Client: The target is a bacterial 3'-5' exonuclease: MTHPMLRIQPVSDDLYEVSDLEIRAFSSLRIWVYDLEATGLDTTRERVTQIAGLPIEGGKILEEEAFVQLVHPGEGVEISKEVEELTGITLEKLKDAPPFPDAWRDCQAAARGSAFWIGQSVFEFDIPLLETELARHGLPTTLPATLDSVVLATALLGEPEGRWSTSALIQRFQVNIEGLRRHDALDDVKILARILLPMMQIIREDHDDRVFLPPDRPLSIKRHPPVKA

The starting minibinder is: MFIFPQSATDGSDAYIVFLGDDDTFEQAVAEISKRTGKTYTLAGNDDYEVIIEPSGLNYDIDDDYEPFLIIFKKRPRR

Predicted complex (target, then binder):
């Protein structure tokens, strides 16, 4: 079983293509917006330390249905000064947190009823990280149907000069993030949800409420290549 | 600056570093050396070369930081 929602095809070390996506009546859907924090950026070895998500339904952010859970990364795992400074997550805060299988189960339960999940750069980071965690715990590596907000932004706005980072999208849509902390999983979810609202307006007004990437016209996305020394 | 270890396919020491406007590669290499107990320098030496490339990573910290890949690749013995 490949990715359940769209075709993803690596085409070079720094590029992948996406195609074969169709979403109709986009503004009417229930969509789970999610984010992970981790011990670092290497999806082959780092551990999940926080999971957060919330739904958008009918074009409204349902903050009262938000899920957030710290995750114990396993015995002997260290948190670097960078990660602590960036995320505010310390080993002390994680001491009593549930392990990944429990947190993942509860996140999926909170997301129930959603048409698909969406996250920022998830094809490059969150999905590989989850797959590694699932495999590490002997769990099925089947993931929910998932769209990446980088893919969505590229489909609607074209290729950026640099990249469609969270910061670039905040600027593009002049999103107000006052009172929110970047690299806190729940606050990053809230920020992404606020970014999605104007994109959904573009979809509704300019694209007949439809997102379509046909099989014969793939969309190219930059990716971080594997480190080859 | 922010420094994250990376796995390299050949086992070389590799890092993603996020540099702010006032950060330099020399500072990044010095900080890596300090944290790991290694004695790396930006110039390298007969034992290793330093490879620096822009990272194409879509993940960001914020607008003020630029990501780079730094690899300390061992040289073959003479």
């Amino acid at each position: 079983m490949t990715h359940p929602m769209l075709r993803i095809q690596p085409v070079s070390d720094d590029l992948y293509e996406v195609s074969d996506l169709e979403i109709r009546a986009f503004s009417s859907l229930r969509i789970w917006v999610y984010d992970l924090e981790a011990t670092g950026l290497d999806t082959t070895r780092e551990r999940v330390t926080q999971i957060a998500g919330l739904p958008i339904e009918g074009g409204k952010i349902l903050e009262e249905e938000a899920f957030v859970q710290l995750v114990h990364p396993g015995e002997g795992v260290e948190i670097s000064k960078e990660v602590e400074e960036l995320t505010g997550i310390t080993l002390e805060k994680l001491k009593d947190a549930p392990p990944f299988p429990d947190a993942w189960r509860d996140c999926q339960a909170a997301a129930r009823g959603s048409a698909f999940w969406i996250g920022q750069s998830v094809f490059e980071f969150d999905i590989p990280l989850l797959e590694t965690e699932l495999a590490r715990h002997g769990l099925p590596t089947t993931l929910p149907a998932t769209l990446d907000s980088v893919v969505l932004a590229t489909a609607l706005l074209g290729e950026p000069e640099g990249r469609w980072s969270t910061s670039a999208l905040i600027q593009r849509f002049q999103v107000n993030i006052e009172g929110l902390r970047r690299h806190d999983a729940l606050d990053d979810v809230k920020i992404l949800a606020r970014i999605l609202l104007p994109m959904m307006q573009i979809i509704r007004e300019d694209h007949d409420d439809r997102v379509f990437l046909p099989p014969d016209r793939p969309l190219s996305i930059k990716r971080h290549p594997p480190v080859k020394a | 600056m922010f420094i994250f270890p990376q796995s390299a396919t050949d086992g070389s020491d590799a890092y993603i570093v996020f540099l702010g406007d006032d950060d330099t590669f020399e500072q990044a290499v010095a900080e890596i050396s300090k944290r790991t107990g290694k004695t790396y320098t930006l110039a390298g030496n007969d034992d290793y070369e330093v490879i620096i490339e822009p990272s194409g990573l879509n993940y960001d910290i914020d607008d003020d930081y630029e990501p780079f890949l730094i690899i300390f690749k061992k040289r073959p013995r003479r």

Consultant: All structures and binding outcomes here are computed predictions, and none has been measured.

Client: Trial 1 swaps I to M at position 16 and F to Q at position 18. Both binder residues sit on one strand, against the target's L41. What happens?

Consultant: The pair is computed to be strongly unfavorable. M16 only grazes L41, and Q18 finds no lasting contact. The exposed leucine probably needs nonpolar cover, which glutamine supplies poorly.

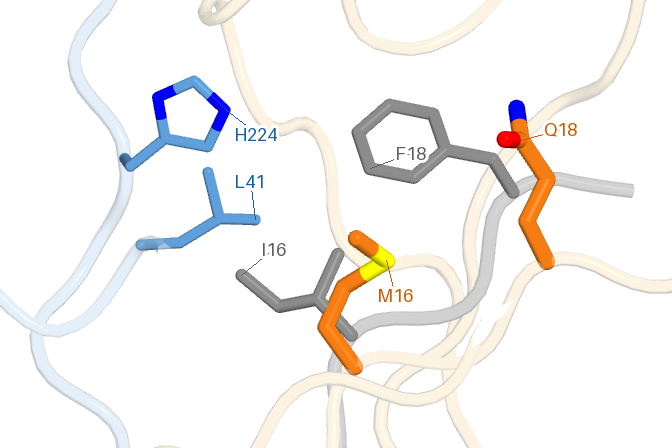
I to M at position 16 and F to Q at position 18 near target L41 and H224, with old side chains gray, new ones orange and target residues blue. The close-ups each come from a single predicted structure, whose polar contacts are dashed; the discussion ignores those that don't recur across predictions.

Client: Trial 2 takes F to I at position 4 and Y to D at position 65. Strand residue F4 nestles against the target's L41, E82 and L86, while loop residue Y65 has no stable contact.

Consultant: These swaps are computed to be very unfavorable, leaving no reliable binding arrangement. Isoleucine may not fill the ring's space, though D65 could also disturb the binder's loop.

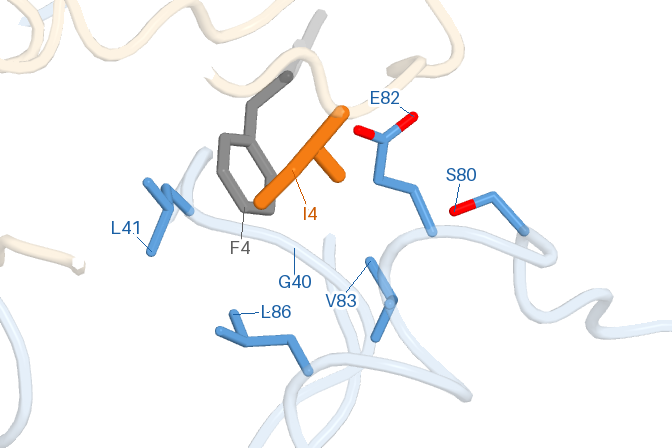
F to I at position 4, with target L41, E82, V83 and L86.

Client: What about trial 3, F to Y at position 2 and A to E at position 8? F2 lies on the target's helical E82, E85 and L86, and loop residue A8 touches its V227.

Consultant: That is computed to be plainly unfavorable. Y2 keeps E82 and L86 but loses E85. E8 makes no lasting contact, and neighboring T9 and D10 release the target's tail. A charge may be a poor partner for valine.

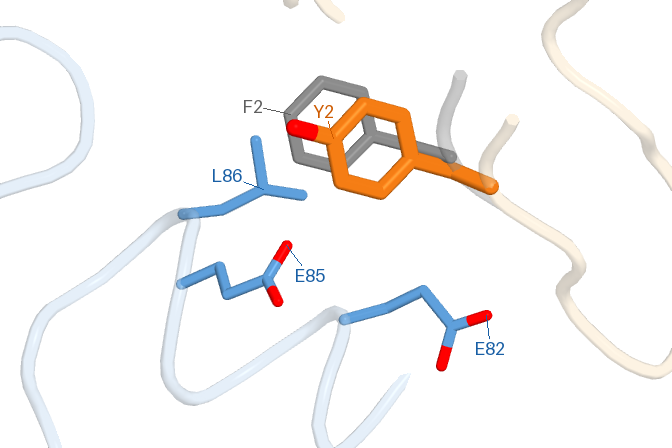
F to Y at position 2, with target E82, E85 and L86.

Client: Trial 4 changes two loop residues: Q to A at position 6 and D to L at position 62. Q6 hydrogen-bonds to the backbone of target D42, and D62 just brushes target S167.

Consultant: The result is computed to be sharply unfavorable, with no dependable complex. Alanine may be too short to replace glutamine's contact, but L62's share is unknown.

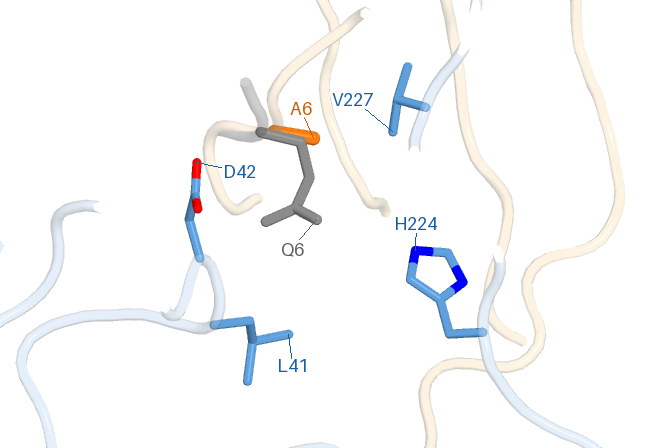
Q to A at position 6, overlaid on the earlier design's pose, with target L41, D42, H224 and V227.

Client: In trial 5, it is I to A at position 3 and I to G at position 61. I3's backbone bonds to target E82. Loop residue I61 rests on target L86, its backbone bonding to H183.

Consultant: Together they are computed to be highly unfavorable, and the binder's placement becomes uncertain. Both swaps remove hydrophobic bulk, and glycine may also loosen the backbone facing H183.

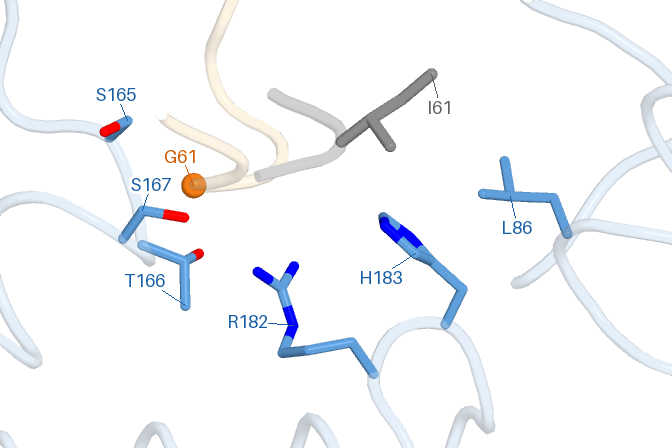
I to G at position 61, overlaid on the earlier design's pose, with target L86, S165 and H183.

Client: Trial 6 brings T to Y at position 9 and R to Y at position 35. T9 pairs backbones with target V227, and helix residue R35 forms a salt bridge with target E82.

Consultant: The prediction yields no trustworthy pose, and the pair is computed to be strongly unfavorable. Tyrosine cannot supply R35's charge, and a ring at position 9 might disrupt the pairing.

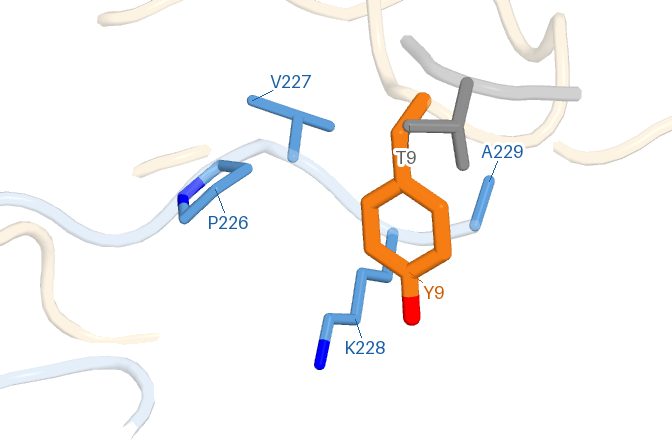
T to Y at position 9, overlaid on the earlier design's pose, with target P226 through A229.

Client: And trial 7, P to Y at position 5 with D to V at position 10? P5 skims the target's D42, R45 and E46, while D10 touches its terminal A229.

Consultant: This is computed to be heavily unfavorable, with no convincing placement. The modest old contacts do not explain that, though proline may help shape the strand's end.

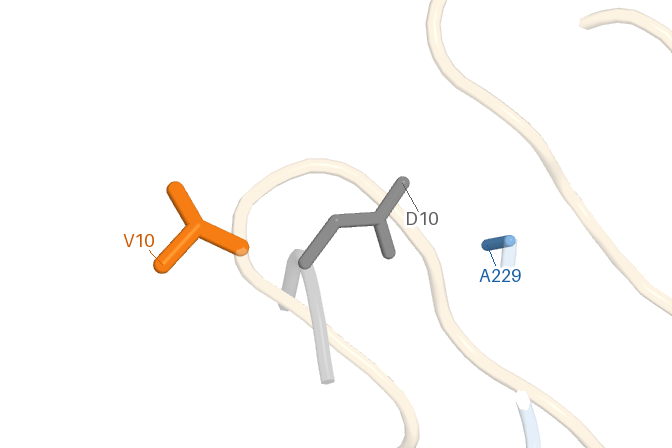
D to V at position 10, overlaid on the earlier design's pose, with target A229.

Client: Trial 8 has Q to M at position 6 and S to T at position 7. Both loop residues hydrogen-bond to target D42, S7 through its backbone and side chain.

Consultant: The combination is computed to be clearly favorable, and both swaps carry forward in the best design so far. M6 gives up Q6's bond to D42 but packs against L41, D42 and V227, while T7 preserves serine's bonds. Binder N58 also gains bonds to target S121 and W164. Methionine's long nonpolar chain plausibly bridges two hydrophobic spots, although neither swap is tested alone.

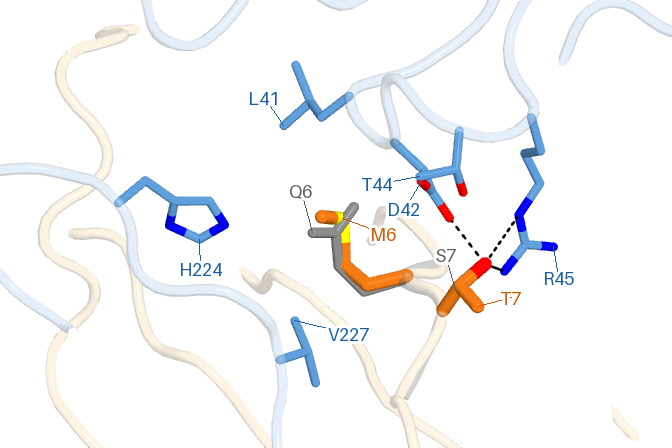
Q to M at position 6 and S to T at position 7, with target L41, D42, R45 and V227.

Client: Trial 9 adds T to D at position 9 and N to L at position 58. T9 has its backbone pairing with target V227. Loop residue N58 bonds to target S121 and W164 and leans on R163.

Consultant: The net effect is computed to be about neutral, so neither swap is kept. D9 retains the pairing, touches K228 and bonds to A229's backbone. L58 trades hydrogen bonds for packing against S121, V150 and R163. Gains and losses may cancel.

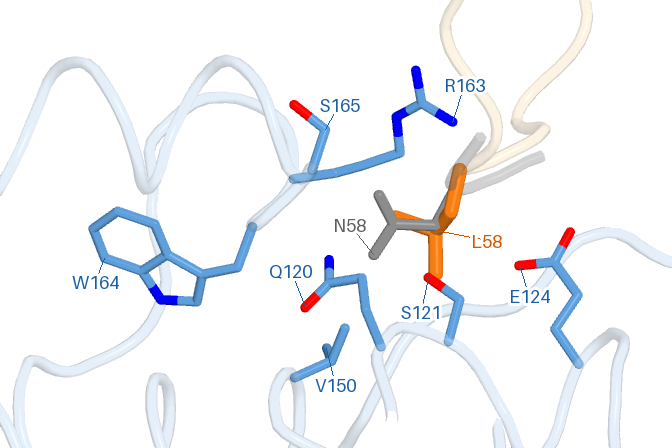
N to L at position 58, with target S121, V150, R163 and W164.

Client: Trial 10 combines T to D at position 9 with L to G at position 57. T9 still pairs with target V227, and loop residue L57 lies against target H224.

Consultant: This pair is computed to be distinctly favorable, and both swaps join the best design so far. D9 again adds K228 and A229, where its charge may suit the nearby lysine. The backbones of binder S55, G56 and G57 now bond to target R163, and G57 also pairs with R223, though Y59 loses L41 and H183. Glycine probably lets the loop settle closer, but its contribution is not isolated.

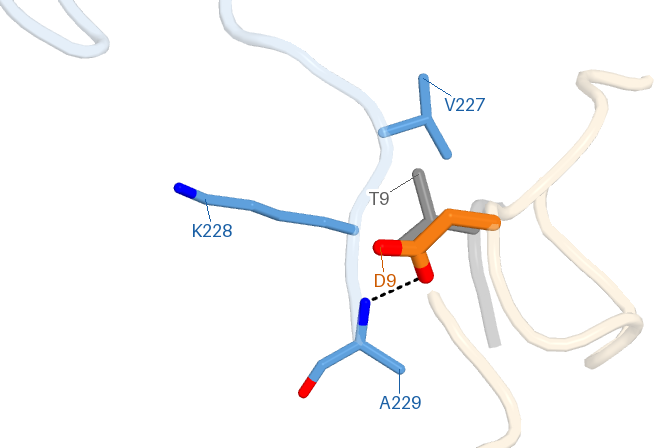
T to D at position 9, with target V227, K228 and A229.

Client: Trial 11 alters one strand, with P to F at position 67 and K to S at position 73. P67 contacts target R163, and K73 bonds to the backbone of target A229.

Consultant: These are computed to be very unfavorable. F67 still touches R163, but binder residues 55 to 57 lose their backbone bonds to it. S73 touches A229 without bonding. The ring may displace the arginine, and serine is probably too short.

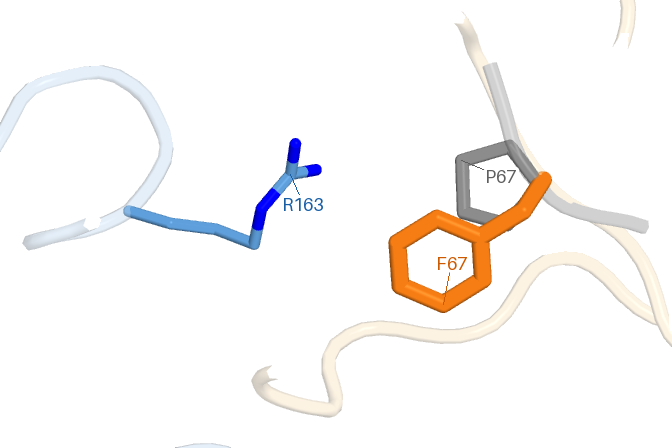
P to F at position 67, with target R163.

Client: How does trial 12 fare, with F to Y at position 4 and N to P at position 58? F4 covers target L41, E82 and L86. N58 now bonds to target S121 and H224 and touches R163 and S165.

Consultant: It is computed to be strongly unfavorable. Y4 and F2 both lose L86, while P58 merely packs against E124 and H224. Proline cannot donate hydrogen bonds and restricts the loop. Since leucine is tolerated there in trial 9, rigidity or tyrosine's added hydroxyl may matter more than losing asparagine.

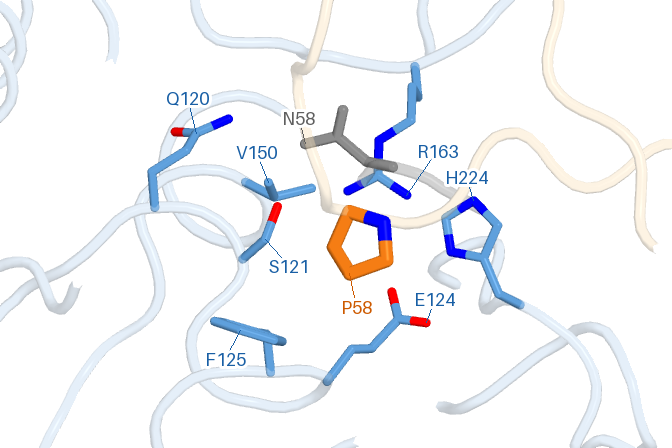
N to P at position 58, with target S121, E124, R163 and H224.

Client: Trial 13 uses F to M at position 4 and P to K at position 67. F4 sits on the target's L41, E82 and L86, and P67 on its R163.

Consultant: A severely unfavorable change is computed, without a credible complex. Methionine lacks the ring's flat surface, and lysine puts a positive charge beside arginine. Either could be responsible.

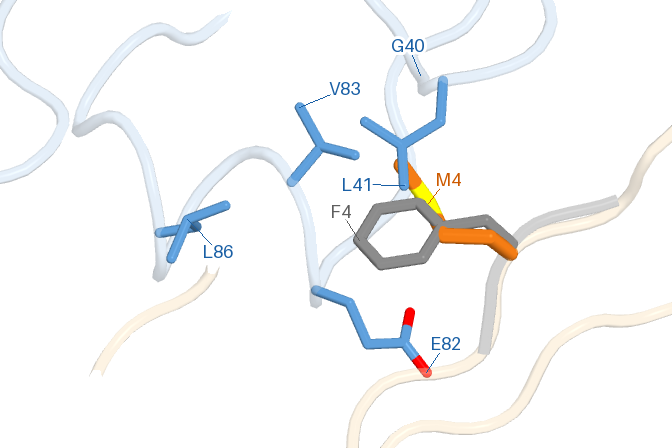
F to M at position 4, with target L41, E82, V83 and L86.

Client: Trial 14 pairs R to Y at position 35 with I to N at position 61. R35 holds its salt bridge to target E82. I61 now touches target L41 and L86, its backbone bonding to H183.

Consultant: This is computed to be deeply unfavorable, and no reliable pose emerges. Asparagine, like glycine earlier, probably covers leucines poorly. Losing the salt bridge may also count, though that swap never appears alone.

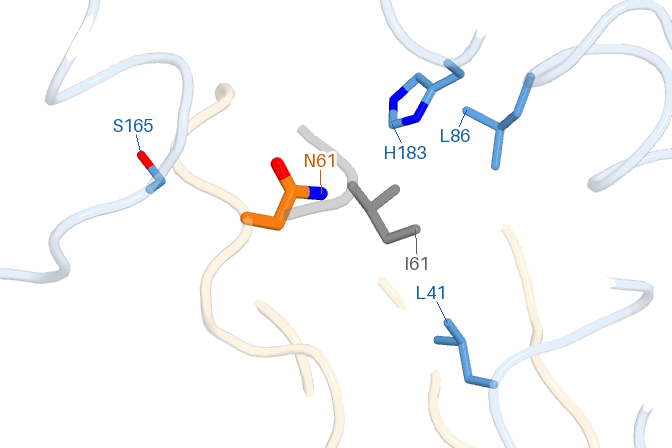
I to N at position 61, overlaid on the earlier design's pose, with target L41, L86 and H183.

Client: Trial 15 makes D to Y at position 9 and I to F at position 71. D9 engages the target's V227, K228 and A229, and strand residue I71 touches A229.

Consultant: The two are computed to be strongly unfavorable. Y9 packs on P226, V227 and K228 but loses aspartate's hydrogen bonds. F71 shifts to V227 and K228, and binder G57 loses its pairing with R223. The rings may push the target's tail out of register.

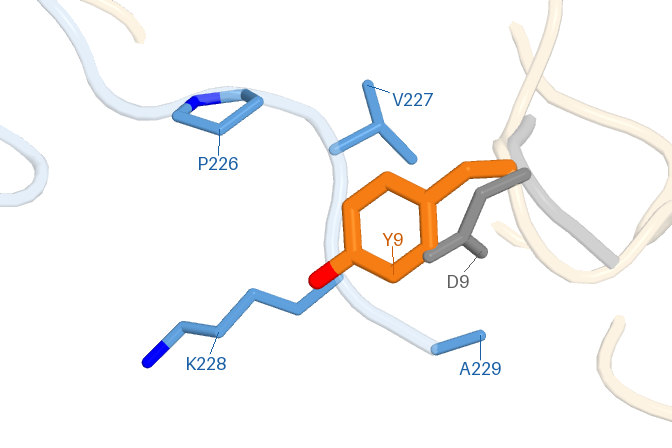
D to Y at position 9, with target P226 through A229.

Client: Which design is best overall?

Consultant: The one from trial 10, carrying M6, T7, D9 and G57. Its interface is modelled confidently, and it is computed to be far more favorable than the start.

Its sequence is: MFIFPMTADDGSDAYIVFLGDDDTFEQAVAEISKRTGKTYTLAGNDDYEVIIEPSGGNYDIDDDYEPFLIIFKKRPRR

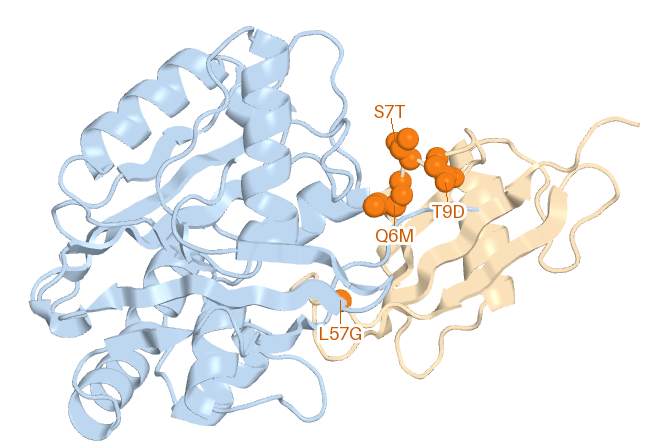
The whole final complex, with the target pale blue, the binder pale orange and side chains that differ from the start as orange spheres.

Client: What does this target want from a binder?

Consultant: The predictions favor nonpolar cover over the target's L41 and L86, supplied by the binder's F2, F4, M6, F18 and I61. They also favor a hydroxyl at position 7 for target D42, and arginine at position 35 for target E82.

For the target's tail, they favor a small polar residue at position 9, preserving backbone pairing with V227, and lysine at position 73 to reach A229. Near target R163, they favor glycine at position 57, with proline at 67 and room for the loop's backbone to bond. Position 58 tolerates asparagine or leucine.

Because every trial changes two residues, the warnings are tentative. Avoid replacing F4, shrinking or adding polarity at positions 18 and 61, and losing R35's charge. Also avoid rings at positions 9, 67 and 71, proline at 58, and lysine facing the target's R163.